Interviewer: The target is a bacterial aspartyl protease: MVILNRADQVLVERGYITEEQVRSLTLEDVLVDTGATTLCLPKEAIEQLGLKLLREVDVNTAMGVSTARIFQDAKISLLDREGTFECLELPGGKNALLGVIPLEALGIELDLQKQKLHVLPITSSDTYLTIL

The starting antibody Fv, with heavy (HC) and light (LC) chains each numbered sequentially, is: VH: DVQLQESGPSLVKPSQTLSLTCSVTGDSITLGQWSWIRKFPGNRLEYMGYVYQGDKALYNPSLKSRISITRDTSKNQYYLDLNSVTTEDTATYYCANYSLDYWGQGTLVTVSA VL: DIVLTQSPATLSVTPGNSVSLSCRASQSVDFYLHWYQQKSHESPRLLIKYAKTLESGIPSRFRGRGRGTRFRLSINSVETEDFGMYFCQQDDGYLPTFGGGTKLEIK

Predicted complex (target, then binder):
Amino acid sequence: MVILNRADQVLVERGYITEEQVRSLTLEDVLVDTGATTLCLPKEAIEQLGLKLLREVDVNTAMGVSTARIFQDAKISLLDREGTFECLELPGGKNALLGVIPLEALGIELDLQKQKLHVLPITSSDTYLTIL
Amino acid sequence: DVQLQESGPSLVKPSQTLSLTCSVTGDSITLGQWSWIRKFPGNRLEYMGYVYQGDKALYNPSLKSRISITRDTSKNQYYLDLNSVTTEDTATYYCANYSLDYWGQGTLVTVSA
Amino acid sequence: DIVLTQSPATLSVTPGNSVSLSCRASQSVDFYLHWYQQKSHESPRLLIKYAKTLESGIPSRFRGRGRGTRFRLSINSVETEDFGMYFCQQDDGYLPTFGGGTKLEIK
Repeated sequence: MVILNRADQVLVERGYITEEQVRSLTLEDVLVDTGATTLCLPKEAIEQLGLKLLREVDVNTAMGVSTARIFQDAKISLLDREGTFECLELPGGKNALLGVIPLEALGIELDLQKQKLHVLPITSSDTYLTIL
Repeated sequence: DVQLQESGPSLVKPSQTLSLTCSVTGDSITLGQWSWIRKFPGNRLEYMGYVYQGDKALYNPSLKSRISITRDTSKNQYYLDLNSVTTEDTATYYCANYSLDYWGQGTLVTVSA
Repeated sequence: DIVLTQSPATLSVTPGNSVSLSCRASQSVDFYLHWYQQKSHESPRLLIKYAKTLESGIPSRFRGRGRGTRFRLSINSVETEDFGMYFCQQDDGYLPTFGGGTKLEIK
């Protein structure tokens, strides 16, 4: 899965930076979790991408209430599909989590029996649009 | 605990290159973005630029033709080179992480004939 | 460039009194505005992140507020250790920029 900072792409469009200066990351070990709602990224990935804080939220943990951070402008590319999402910071995690929202928005479904991802069919003349 | 420390000459002659080193401990500079900032006499702060992954850098446009920010990840150090300095480049120079919550002590560099 | 204008340039106060410092941005920076304290011969110290979030170890007499283009830093019951320079800084735009600073000095 390729992730880039969408806000950096806007800076390219405005002439402030070049395409090579867009911060990006390739993650090979992405966990698909239909029990999760959002895209979740390790703190290190968020720092490398330079994603901006969007908001903080309270979460219930085994150790009590804690604060989690949500970042914006993560543009992901997976299986020839792309979309821009907010993401939850994983404060101890090493892997990215791909939850329900990005899966549905990209038109990707999980085959649990084969543990594979399937892209929903579209024709070459059409642009795939997920309305969720 | 992240710590940053600037080092280099305290006096540079006009038209020469100002060269500084930032040594980082407690974190790796391989990830993230690593900054140089300067404070002029009269307390004006200027963000100079940063270096990041792939040895790429982004510079303040006012300095773009004169500035270079580079890194050596094996030494966990990053560097500032400012070419063709004048007395107006006299300032205290700081290294800092991108979010500007960890700063070095600062080093005063005087540009004087 | 996003210009940050701080006022007043100098603020004289008797310890124990409260003060309020202003920072105005030339365009909206949403909540991406931060406050720093710098004492003589020290590096800047982050006080307030994201307009109103107090950094760990910073006394609760410091308070930030604002969003968009107008921001304030308040210090309730100023202590002698609070004298020095105060800067606002934004990181919403292309590059971070700083305000011109407010000097807080003893009256």

Designer: All structures and binding changes here are computed predictions, not measurements.

Interviewer: The first step swaps HC glycine 32 to asparagine and LC tyrosine 94 to arginine. Is the variant predicted to bind more strongly?

Designer: No, far more weakly, with no reliable pose. LC Tyr94, in CDR-L3, rests against the target's Leu11, Tyr16 and Ile17 and hydrogen-bonds to Tyr16's backbone. Charged arginine probably suits that greasy patch poorly. HC Gly32 only grazes target Glu47 and Gln48, but either swap could be responsible.

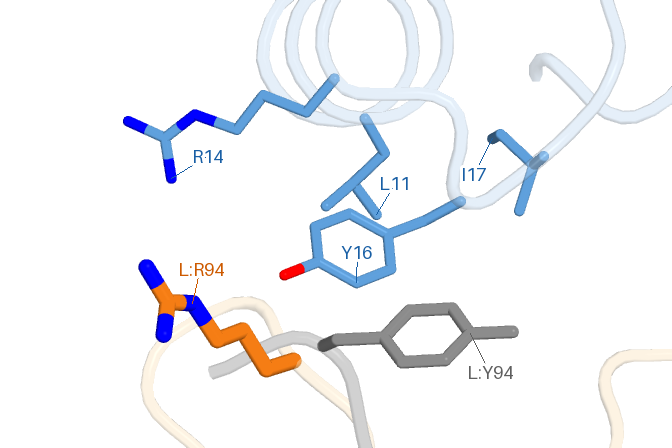
LC tyrosine 94 to arginine, overlaid on the earlier pose near Leu11, Arg14, Tyr16 and Ile17, with the old side chain gray, the new orange and target residues blue. Throughout, dashed lines are the polar contacts of just the one model drawn; the text counts only contacts that most of the models share.

Interviewer: How does HC tyrosine 52 to threonine fare in the model?

Designer: Far worse than the starting design. This CDR-H2 tyrosine hydrogen-bonds to the backbone of target Gln21 and leans on Arg23. With threonine, no trustworthy pose emerges, so whether those contacts explain the drop is unclear.

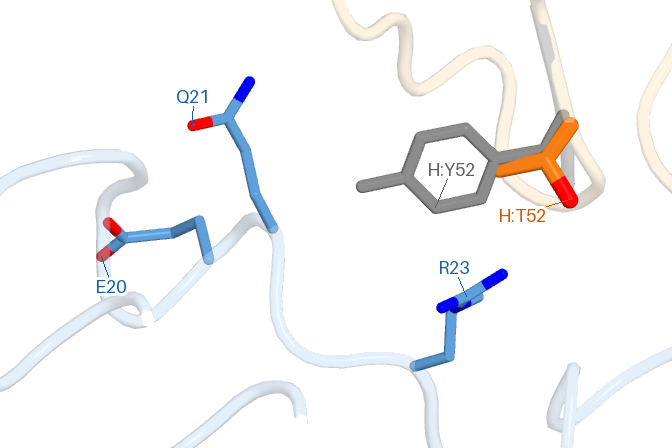
HC tyrosine 52 to threonine, overlaid on the earlier pose near target Glu20, Gln21 and Arg23.

Interviewer: Are HC glycine 54 to glutamate and LC glycine 93 to aspartate a predicted improvement?

Designer: Yes, and both carry forward. Neither glycine holds a lasting contact with the target, nor does HC Glu54. LC Asp93, however, forms a salt bridge with target Arg14. That pairing of opposite charges plausibly helps, though neither swap is tested alone.

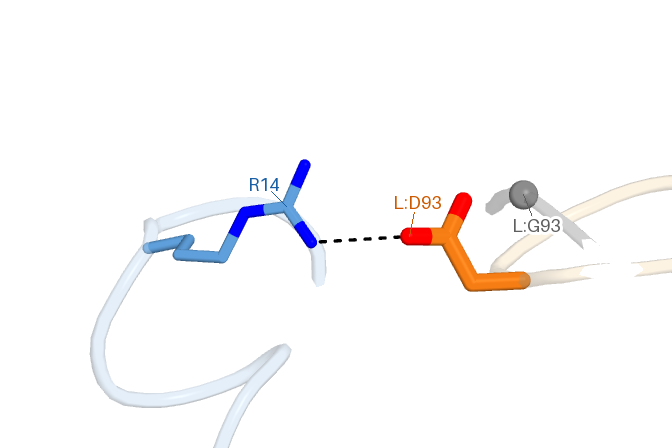
LC glycine 93 to aspartate, with target Arg14.

Interviewer: What's the predicted effect of HC leucine 58 to alanine with LC aspartate 30 to serine?

Designer: Strongly negative against the best design so far, leaving the pose uncertain. HC Leu58 sits against Ile17 in a target loop, and alanine is probably too short to keep that hydrophobic contact. LC Asp30 has no stable contact, so I suspect the leucine swap, without proof.

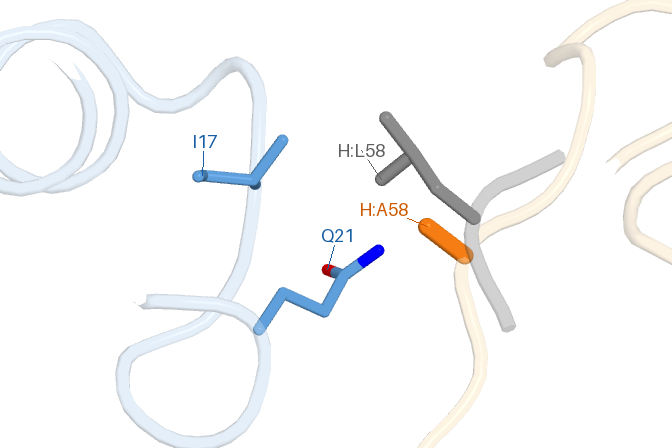
HC leucine 58 to alanine, with target Ile17 and Gln21.

Interviewer: Do LC tyrosine 50 to asparagine and LC aspartate 93 to serine leave predicted affinity intact?

Designer: No, it drops sharply, and the model cannot place the antibody with confidence. LC Tyr50, in CDR-L2, covers target Leu53, while LC Asp93 pairs with Arg14. The swaps remove both a broad ring and a negative charge, and their effects can't be separated.

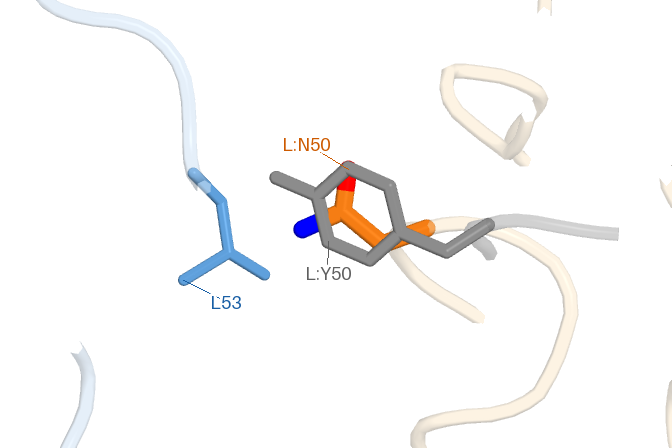
LC tyrosine 50 to asparagine, with target Leu53.

Interviewer: Do HC leucine 31 to glycine and LC phenylalanine 31 to aspartate make a stronger predicted binder?

Designer: No, a much weaker one, without a dependable pose. HC Leu31 only brushes target Glu44 and Gln48, while LC Phe31 lies against Leu53 and Leu54. A charge beside those leucines could be costly, or glycine could loosen CDR-H1.

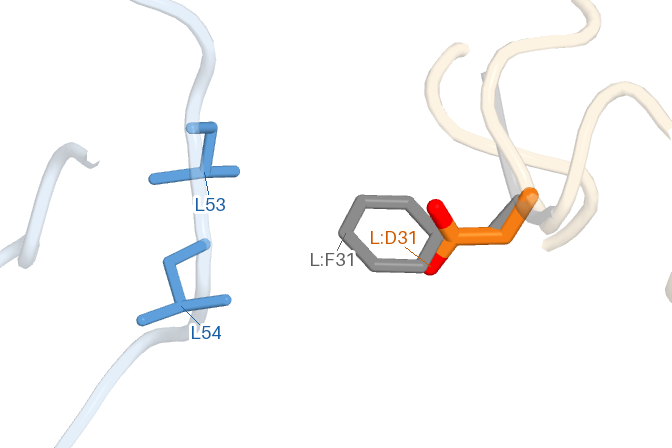
LC phenylalanine 31 to aspartate, overlaid on the earlier pose near target Leu53 and Leu54.

Interviewer: How does the model rate HC leucine 31 to phenylalanine, HC aspartate 55 to asparagine and LC leucine 95 to proline together?

Designer: Far below the best design so far, with no convincing pose. HC Leu31 makes only glancing contact and the other two make none that lasts, so contacts don't explain it. Proline might distort CDR-L3, or phenylalanine might crowd the target's helix.

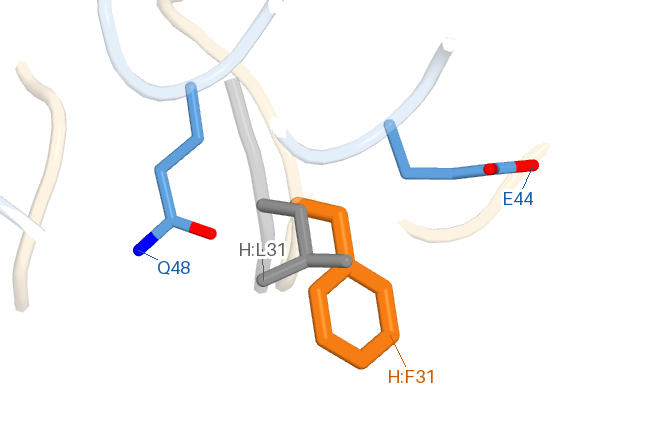
HC leucine 31 to phenylalanine, overlaid on the earlier pose near target Glu44 and Gln48.

Interviewer: Is HC tyrosine 52 to alanine predicted to improve on the best design so far?

Designer: Yes, and it is kept. Alanine gives up the contacts with target Gln21 and Arg23, but HC Lys56 now nestles against Gln21 and Val22 and hydrogen-bonds to Val22's backbone. Removing the ring may let CDR-H2 settle differently.

Shrinking alone can't be the explanation, given threonine's result. Its branched side chain may obstruct that settling, although it was also tried before the swaps at HC 54 and LC 93.

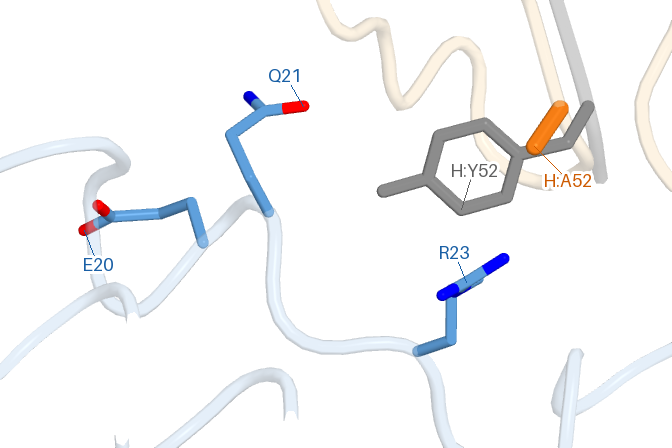
HC tyrosine 52 to alanine, with target Glu20, Gln21 and Arg23.

Interviewer: What's the computed effect of HC leucine 31 to isoleucine, LC tyrosine 50 to phenylalanine and LC aspartate 93 to isoleucine?

Designer: Strongly negative. HC Ile31 makes fuller contact with target Gln48 than leucine does, and LC Phe50 still covers Leu53. But LC Ile93 trades the Arg14 salt bridge for faint contact with Leu11 and Lys52, and HC Lys56 loses its packing against Gln21 and Val22. Those losses may together outweigh the gain.

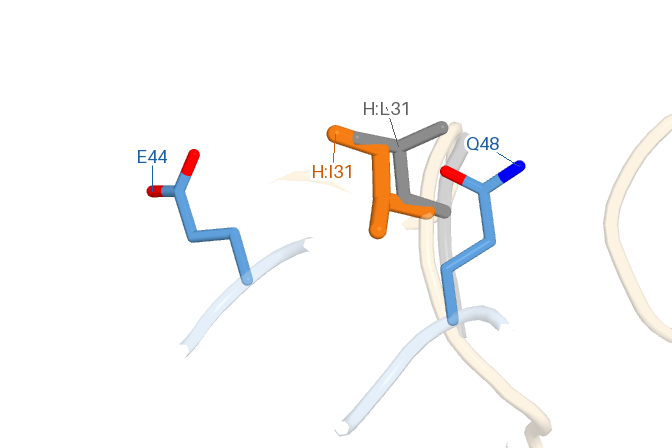
HC leucine 31 to isoleucine, with target Glu44 and Gln48.

Interviewer: Does LC tyrosine 32 to tryptophan preserve predicted affinity?

Designer: No, it falls steeply, and the pose becomes unreliable. This CDR-L1 tyrosine lies along target Lys52 and hydrogen-bonds to both Leu53's backbone and Gln72. Tryptophan is bulkier and lacks the hydroxyl, so it probably cannot reproduce that fit. As a lone swap, it points clearly to this position.

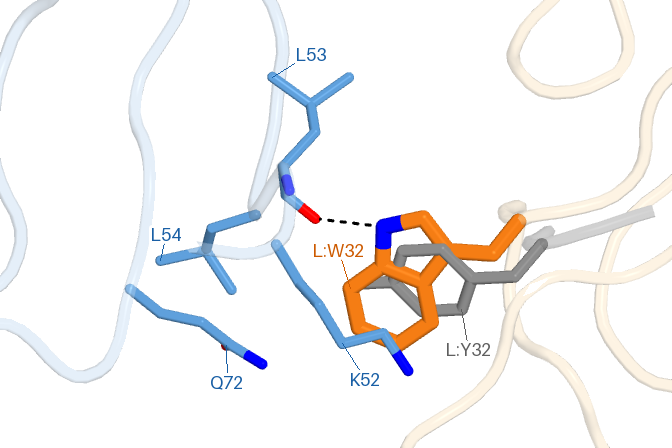
LC tyrosine 32 to tryptophan, with target Lys52, Leu53, Leu54 and Gln72.

Interviewer: Is binding predicted to be stronger with HC glutamine 33 to methionine, HC lysine 56 to isoleucine and LC tyrosine 94 to phenylalanine?

Designer: No, far weaker, with no settled pose. HC Gln33 touches target Arg23 and hydrogen-bonds to the backbone of Glu47 and Gln48. HC Lys56 holds Gln21 and Val22, and LC Tyr94 rests on Leu11 and Tyr16. Each swap removes a polar group, which may cost hydrogen bonds, but none can be singled out.

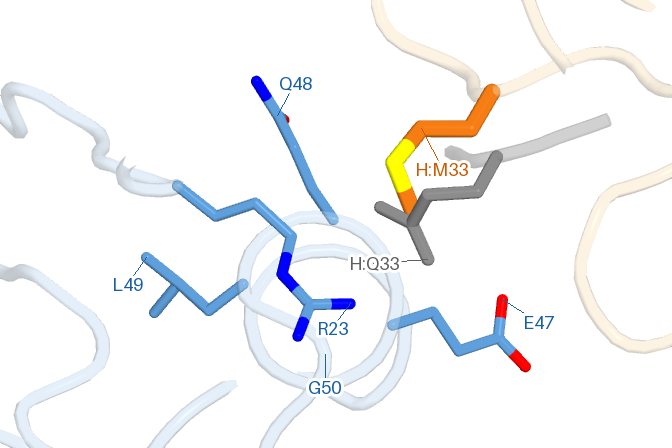
HC glutamine 33 to methionine, with target Arg23, Glu47, Gln48, Leu49 and Gly50.

Interviewer: How do HC glutamine 53 to lysine, HC aspartate 55 to asparagine and LC phenylalanine 31 to serine fare in the prediction?

Designer: Better, so all three carry forward. HC Lys53 stays against target Gln48 but loses glutamine's hydrogen bond, HC Asn55 grazes Gln21, and LC Ser31 lets go of Leu53. Elsewhere, HC Tyr98 gains contact with target Gly50, while LC Asp93 loses its Arg14 salt bridge.

Those contacts don't readily explain the gain. A more positive CDR-H2 may suit the target's glutamates at this site, but that is an inference.

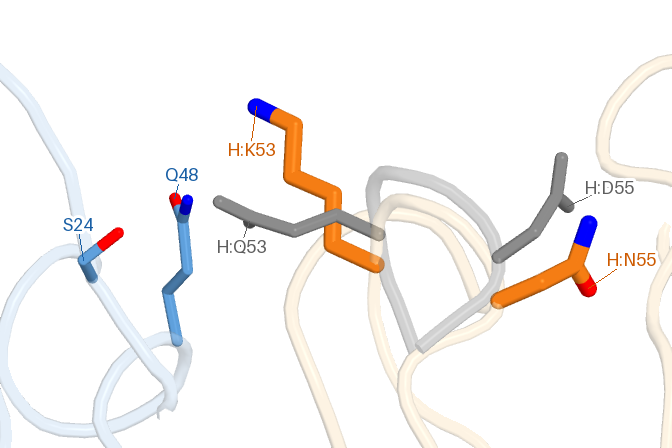
HC glutamine 53 to lysine and HC aspartate 55 to asparagine, with target Ser24 and Gln48.

Interviewer: Would HC glutamine 33 to leucine with LC tyrosine 50 to isoleucine be a predicted improvement?

Designer: No, a large step backward, with no credible pose. Like methionine, leucine lacks the amide that can bond to the backbone of target Glu47 and Gln48. Isoleucine also replaces the ring lying over Leu53. Either change could matter.

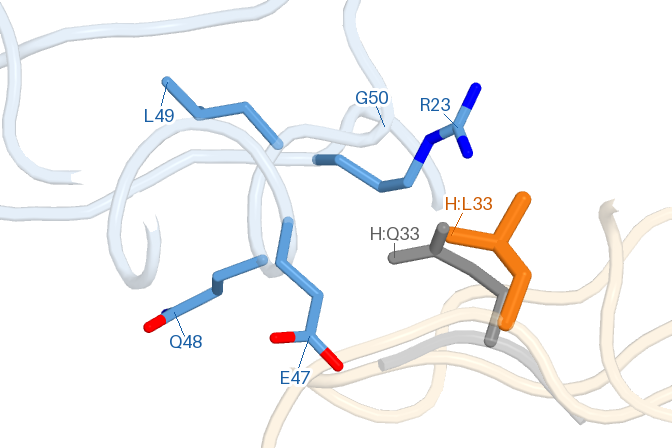
HC glutamine 33 to leucine, overlaid on the earlier pose near target Arg23, Glu47, Gln48, Leu49 and Gly50.

Interviewer: What's the modelled effect of HC tyrosine 50 to glutamine and HC lysine 56 to leucine?

Designer: Strongly negative, and the pose is left in doubt. HC Tyr50 hydrogen-bonds to target Arg23. HC Lys56 lies against Gln21 and Val22, bonding to Val22's backbone and to Ser24. Leucine has no polar tip and glutamine has less reach than tyrosine, so both may give up hydrogen bonds.

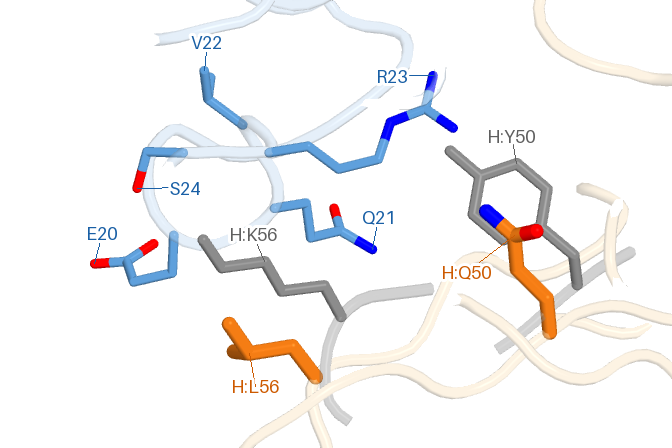
HC lysine 56 to leucine and HC tyrosine 50 to glutamine, with target Glu20, Gln21, Val22, Arg23 and Ser24.

Interviewer: Which design comes out best overall?

Designer: The one from step twelve, carrying HC Ala52, Lys53, Glu54 and Asn55, plus LC Ser31 and Asp93. It is predicted to bind far better than the start, with moderate confidence in the interface.

Its sequence is: VH: DVQLQESGPSLVKPSQTLSLTCSVTGDSITLGQWSWIRKFPGNRLEYMGYVAKENKALYNPSLKSRISITRDTSKNQYYLDLNSVTTEDTATYYCANYSLDYWGQGTLVTVSA VL: DIVLTQSPATLSVTPGNSVSLSCRASQSVDSYLHWYQQKSHESPRLLIKYAKTLESGIPSRFRGRGRGTRFRLSINSVETEDFGMYFCQQDDDYLPTFGGGTKLEIK

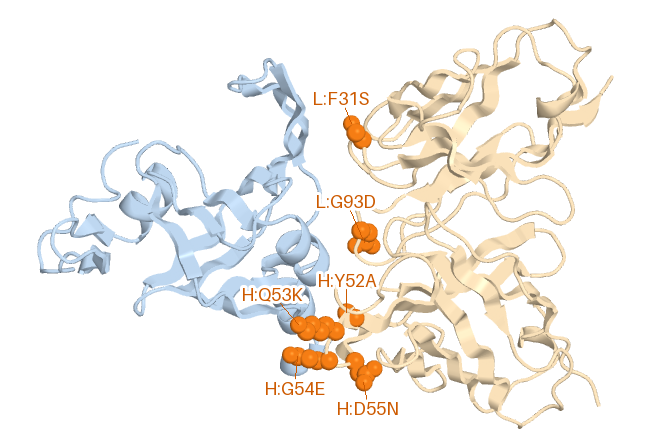
The whole final complex, with the target pale blue, the binder pale orange and side chains that differ from the start as orange spheres.

Interviewer: So what does this target want from a binder?

Designer: The predictions favor polar side chains that reach its backbone: HC Gln33 for Glu47 and Gln48, and HC Lys56 for Val22, with alanine at HC 52 apparently making room. Target Arg23 takes hydrogen bonds from HC Tyr50 and Tyr98.

Its hydrophobic patches suit HC Leu58 on Ile17, LC Tyr94 on Leu11 and Tyr16, and LC Tyr50 on Leu53. Target Lys52 is held by LC Tyr32 and a salt bridge from LC Asp92. The ring at LC 31 and the Arg14 salt bridge appear dispensable.

The clearest things to avoid are tryptophan at LC 32 and, at least in the starting design, threonine at HC 52. The predictions also discourage nonpolar residues at HC 33 and 56 and replacing HC Leu31, HC Leu58, LC Tyr50 or LC Tyr94, though that evidence comes only from combined swaps.